Client: What are the sequences, and how does the starting design sit?

Consultant: The target is the heme-degrading monooxygenase HmoA from Luteibacter, and the binder is a nanobody, numbered sequentially along its chain. Nothing here has been made or measured: structures and binding outcomes alike are computed.

Target: MTTPSDPNDSPTPPTPAPGFAVIYRWRIHAGREADFVAAWSRITGLLKSERGSLGARLHRGQDGIWYSYAQWSTEAARAEAFSLGPVDEAAQAVMKDAIAESFPEIPLEPVVDLLIRA

Starting nanobody: QVQLQESGGGLVQPGGSLRLSCAASGSSFDIGAIGWYRQVPGKERELVATITSDGKIYFADSARGRFTISRGNAKNTVYLQMNNLKPEDTAVYYCWSPGKEDPFDHTWGQGTQVTVSS

The predicted pose of the binder on its target:
Amino acid sequence: MTTPSDPNDSPTPPTPAPGFAVIYRWRIHAGREADFVAAWSRITGLLKSERGSLGARLHRGQDGIWYSYAQWSTEAARAEAFSLGPVDEAAQAVMKDAIAESFPEIPLEPVVDLLIRA
Amino acid sequence: QVQLQESGGGLVQPGGSLRLSCAASGSSFDIGAIGWYRQVPGKERELVATITSDGKIYFADSARGRFTISRGNAKNTVYLQMNNLKPEDTAVYYCWSPGKEDPFDHTWGQGTQVTVSS
């Protein structure tokens, strides 16, 4: 049905789909939220650039809990990334010190993705 | 509250062997992975080897072929067997573990000195 495409209009290669996602949950010490955000951002950026993370988003819940949604190609890829030690030892220490309480992670199997791409 | 305790370090001649132990203790810690890292003064810690709870093993290139890593029968202890030691292996050796339920909740041991000198 479509007119033949200009040879220069080759489709963009598909972005790899995540096969694994996980939610992390934390309560942050009062007054340490900015430190936590900076450390989380540094660590997440390095996980993306160096250890195979497909990215993450950090959220402040109305319940006072902070939520990170993170994507990986597989659970094994995530496990390997974290088994190789901290990506930035100083940032990991700041992040840990800012956390008042950690809750168990929630592993997720992606089923359908209808998010609007930015 | 989880604590990691290293043991087995010491002074050894080049070509010799040492076996390091890392024991997890404290409340109901369930060891998902334990890594061995080493640090020469003035340098950042570097990975030596890791082993996951399901037995998957990762080695740094510098350790492959000379060192082995294993998990003990009690599952809360990990061993690093170091053979054919060289002066370049002189360092403080640390065990490290990401948290099983929150991999950002890292724990480091106190360290054990390994000195390889003639």

The binder's CDR3 reaches across target strands and helices, with F104 among the target's Y24, W26, I43, L47, F82 and M95. The binder's W96 and framework residues Y37 and W108 lie along the target's F82 to P86 stretch, and its R45 forms a salt bridge with target E89. In CDR2, T50 and Y58 rest on target S83 and E80, respectively. Each variant is compared with the incumbent, the best design up to that point.

Client: What does F104W do to the binder residue in that hydrophobic cluster?

Consultant: The variant is expected to be a weaker binder. Tryptophan keeps the other target contacts but loses L47, which suggests that the larger ring cannot settle into the pocket as phenylalanine does.

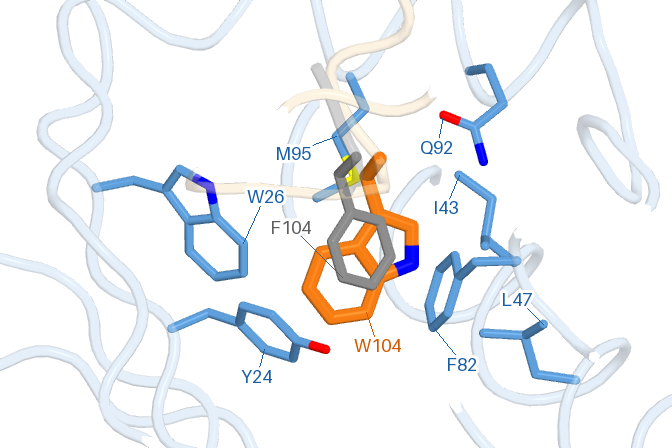
F104W beside target W26, L47 and F82, with the old side chain gray, the new one orange and target residues blue. In every panel, a dashed line is a polar contact in that particular model; a bond that most other predictions lack is treated as absent in the text.

Client: Its neighbor P103 lies against target Y24 and F82. What about P103D?

Consultant: Predicted binding is greatly reduced, and the variant has no reliable placement on the target. There are no new contacts to interpret, but a charged carboxylate is probably a poor match for this aromatic surface.

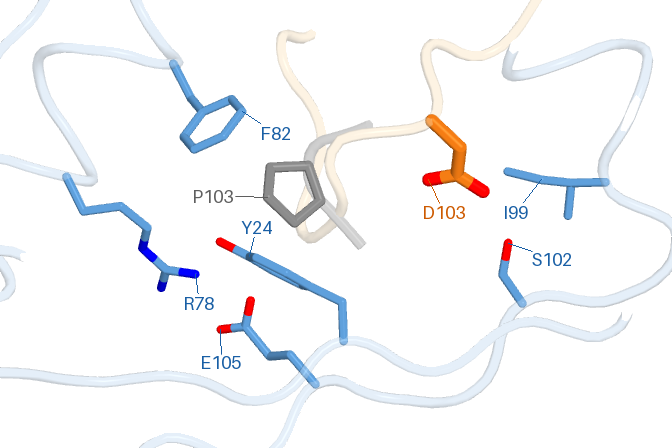
P103D laid onto the earlier design's pose, near target Y24, R78 and F82.

Client: The binder's D102 hydrogen-bonds to target W26 and S102 and also packs against that serine. How does D102G fare?

Consultant: It scores far below the incumbent, and its position on the target is uncertain. Glycine has no side chain to make those bonds and may also loosen the loop, so a likely explanation is that CDR3 loses an anchor.

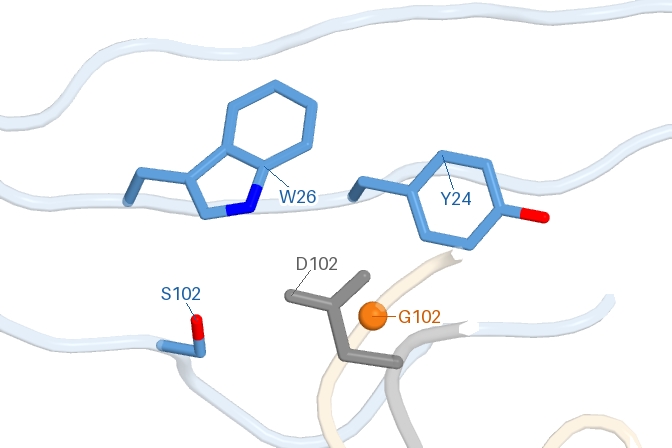
D102G with target Y24, W26 and S102.

Client: And K100N, where the CDR3 lysine only grazes target E105?

Consultant: Predicted binding is essentially unchanged, and the incumbent stays. Asparagine grazes the same residue. The lysine seems to have gained little from the opposite charge nearby.

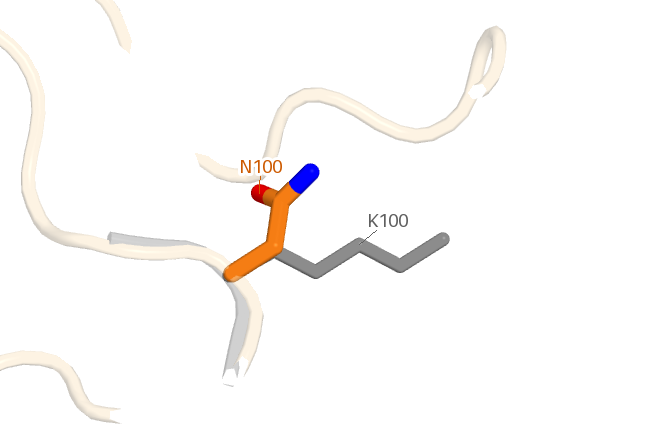
K100N, with no target residue close enough to be drawn.

Client: In CDR2, Y58 rests against target E80. What happens with Y58Q?

Consultant: It comes out level in the prediction and is not kept. Glutamine replaces the packing with a hydrogen bond to E80, apparently an even trade.

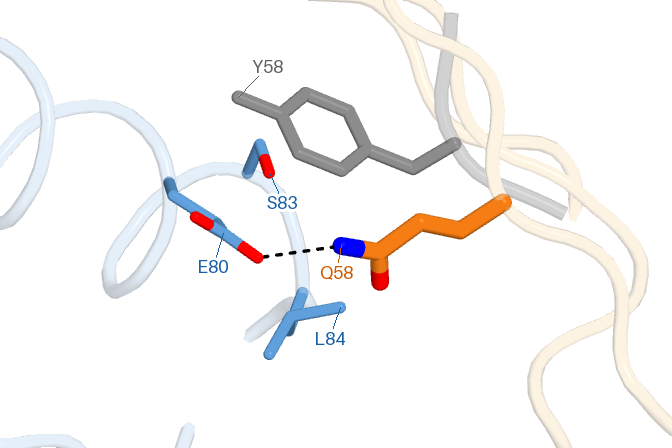
Y58Q with target E80, S83 and L84.

Client: Back at the proline on target Y24 and F82, what does P103M give?

Consultant: The modelled interaction is about as strong as before, so proline stays. Methionine packs on target R78, A79 and F82, and its backbone hydrogen-bonds to target E105. Meanwhile, the binder's D102 loses target S102 and sits near the like charge of E105, and the binder's F104 loses target I43. Gains and losses may cancel. Taken with the aspartate result, this suggests that the site needs nonpolar character more than proline itself.

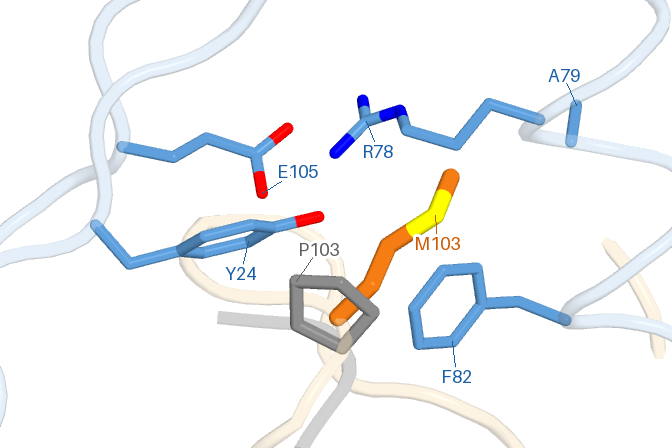
P103M with target Y24, R78, A79, F82 and E105.

Client: What about D102N, at the aspartate bonded to target W26 and S102?

Consultant: It comes out behind in the prediction. Asparagine loses both hydrogen bonds and only brushes target Y24, R25, W26, S102 and F103. Its shape is nearly the same, but one accepting oxygen becomes a donor group and the charge disappears, so the carboxylate itself appears to matter.

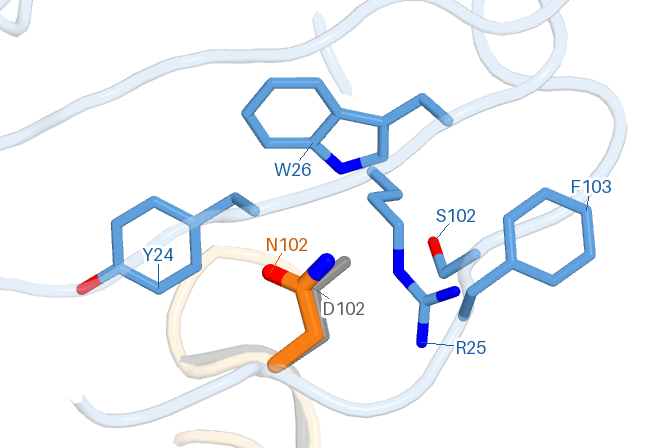
D102N with target Y24, R25, W26, S102 and F103.

Client: Near the end of CDR3, T107 has only a glancing contact with target K96. How does T107L do?

Consultant: The modelled interaction gets weaker. Leucine finds no consistent partner, while the binder's Y37 stops packing on target G85 and its W108 comes off target P86. The effect may be indirect, through a shift at the base of the loop that unsettles the framework contacts.

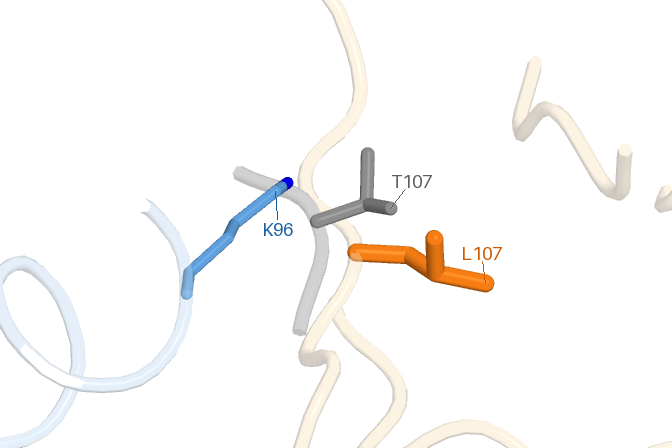
T107L with target K96.

Client: And D102F, putting a ring in place of the aspartate that bonds to target W26 and S102?

Consultant: This is expected to be a much weaker binder, with no dependable binding arrangement. Phenylalanine cannot make those hydrogen bonds and may crowd the site. Glycine, asparagine and phenylalanine all fall short here, which points to a need for a compact, charged acceptor.

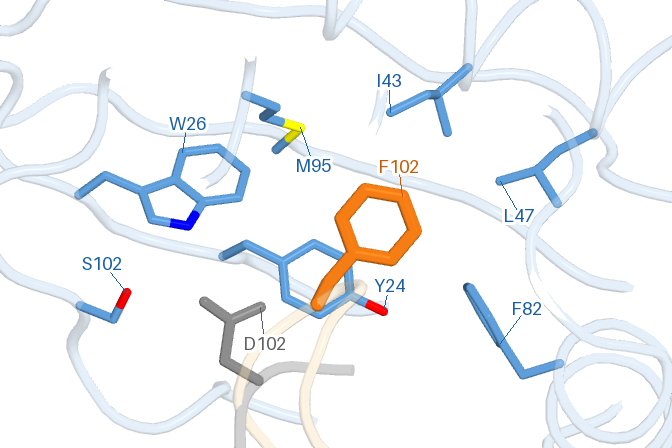
D102F with target Y24, W26, F82 and S102.

Client: P98, in CDR3, makes only faint contact with target F82. What does P98N do?

Consultant: Predicted binding is improved, and this variant becomes the incumbent. Asparagine hydrogen-bonds to the backbone of target F82. In CDR2, T50 also gains a hydrogen bond to the backbone of target S83, and Y58 now packs on that serine. The new polar link plausibly seats the binder more closely against this helix.

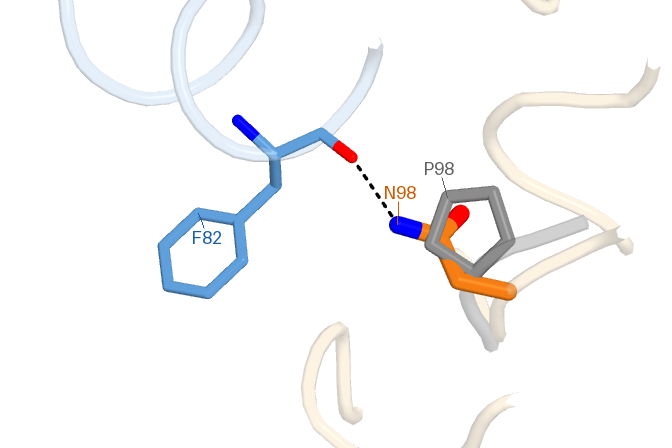
P98N with target F82.

Client: With N98 in place, what about E101K? The binder's glutamate packs on target P104 and pairs backbone to backbone with target E105.

Consultant: It scores level with the incumbent and is not carried forward. Lysine keeps both contacts. A bond between backbones needs no particular side chain, which may be why reversing the charge matters so little.

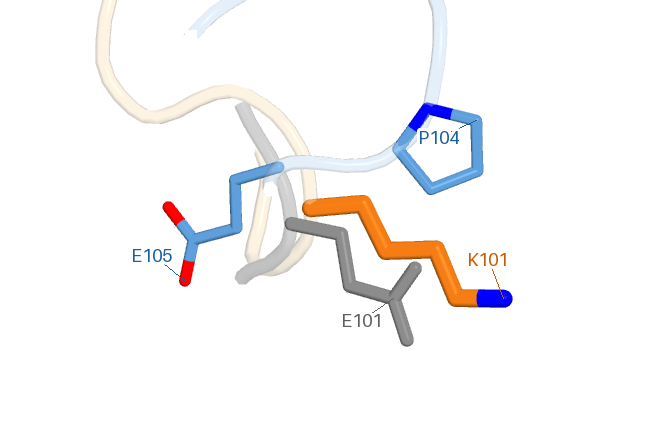
E101K with target P104 and E105.

Client: And E101F, at that same contact with target P104 and E105?

Consultant: Predicted binding is again about the same, so glutamate stays. The packing and the backbone bond both persist. Acidic, basic and aromatic side chains all serve, consistent with the main chain doing most of the work.

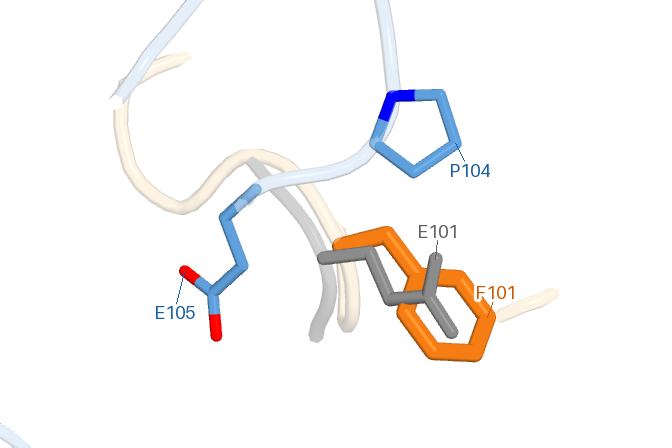
E101F with target P104 and E105.

Client: The binder's H106 packs on target P86 and Q92, and its backbone hydrogen-bonds to target K96. How does H106D fare?

Consultant: It comes out ahead in the prediction, so the incumbent now carries both N98 and D106. Aspartate gives up P86 but keeps Q92 and the backbone bond, and it adds a salt bridge with K96. Pairing with that lysine's positive charge likely outweighs the lost packing.

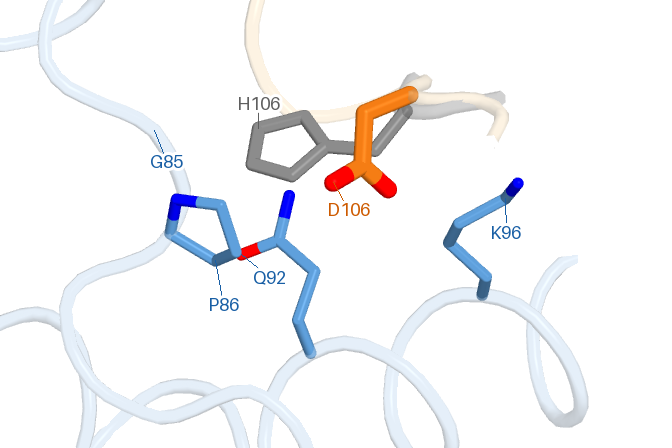
H106D with target G85, P86, Q92 and K96.

Client: What about N98L, where the asparagine now bonds to the backbone of target F82?

Consultant: The variant scores below the incumbent, and asparagine is retained. Leucine packs on F82 but has no side-chain hydrogen-bond donor. Since proline lacks one too, asparagine's advantage seems to come from that bond more than from filling space or simply removing proline.

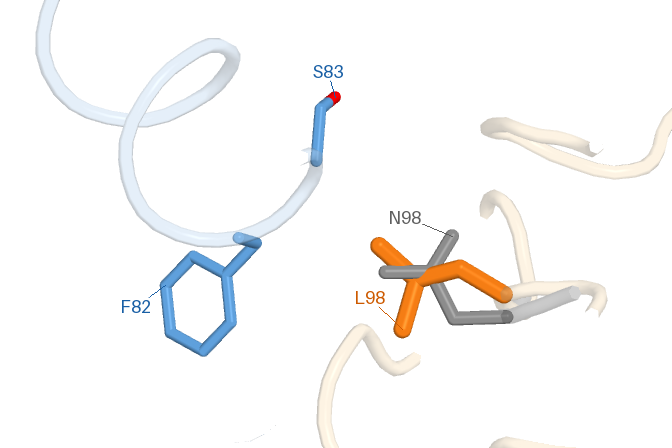
N98L with target F82 and S83.

Client: The binder's D105 also forms a salt bridge with target K96. What does D105Y give?

Consultant: The modelled interaction holds steady, and the mutation is not adopted. Tyrosine packs against K96 instead. That contact may make up for the salt bridge, particularly as the binder's D106 offers the lysine another negative partner.

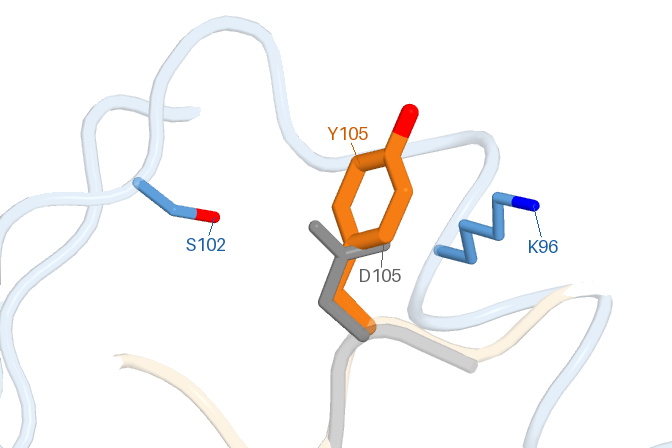
D105Y with target K96 and S102.

Client: The binder's Y58 now lies on target E80 and S83. What happens with Y58V?

Consultant: Predicted binding is about unchanged, so tyrosine stays. The smaller valine only skims target E80, S83 and L84, while the binder's T52 picks up packing on S83, perhaps compensating. Together with the glutamine result, this suggests that the ring is dispensable.

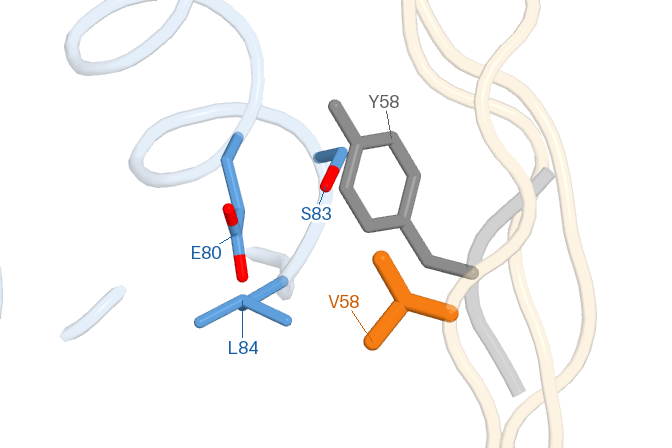
Y58V with target E80, S83 and L84.

Client: Which design is best overall?

Consultant: The one carrying P98N and H106D. It is expected to be a much stronger binder than the starting design, and its interface is modelled with confidence.

Final nanobody: QVQLQESGGGLVQPGGSLRLSCAASGSSFDIGAIGWYRQVPGKERELVATITSDGKIYFADSARGRFTISRGNAKNTVYLQMNNLKPEDTAVYYCWSNGKEDPFDDTWGQGTQVTVSS

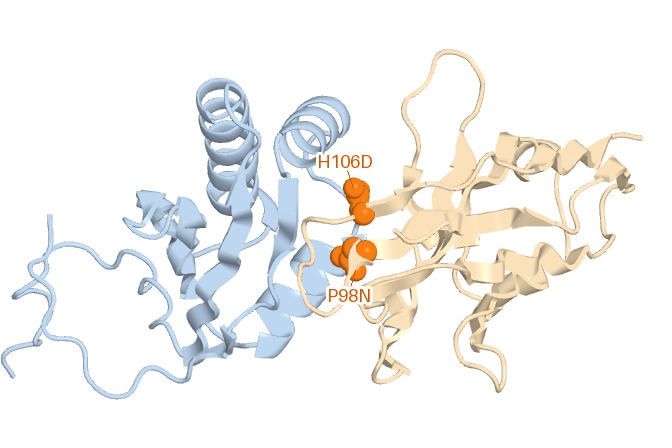
The whole final complex, with the target pale blue, the binder pale orange and the side chains that differ from the start as orange spheres.

Client: So what does this target want from a binder?

Consultant: The predictions favor a hydrophobic anchor held between well-placed polar groups. At binder position 104, phenylalanine suits the pocket of target Y24, W26, I43, L47, F82 and M95. Position 103 takes a nonpolar residue, proline or methionine, against target F82, and position 102 wants aspartate for target W26 and S102.

Around that core, they favor asparagine at binder position 98 to reach the backbone of target F82, and aspartate at 106 to pair with target K96. The binder's Y37, T50, W96 and W108 support the contact along target S83 to P86, and its R45 pairs with target E89, though none of these is varied here. Binder positions 58, 100, 101 and 105 tolerate the substitutions tried, without a predicted gain.

The changes to avoid in the binder, going by the predictions, are tryptophan at 104, an acidic side chain at 103, loss of the carboxylate at 102, loss of the hydrogen-bond donor at 98, and leucine at 107, where even a residue with little target contact seems to influence how its neighbors sit.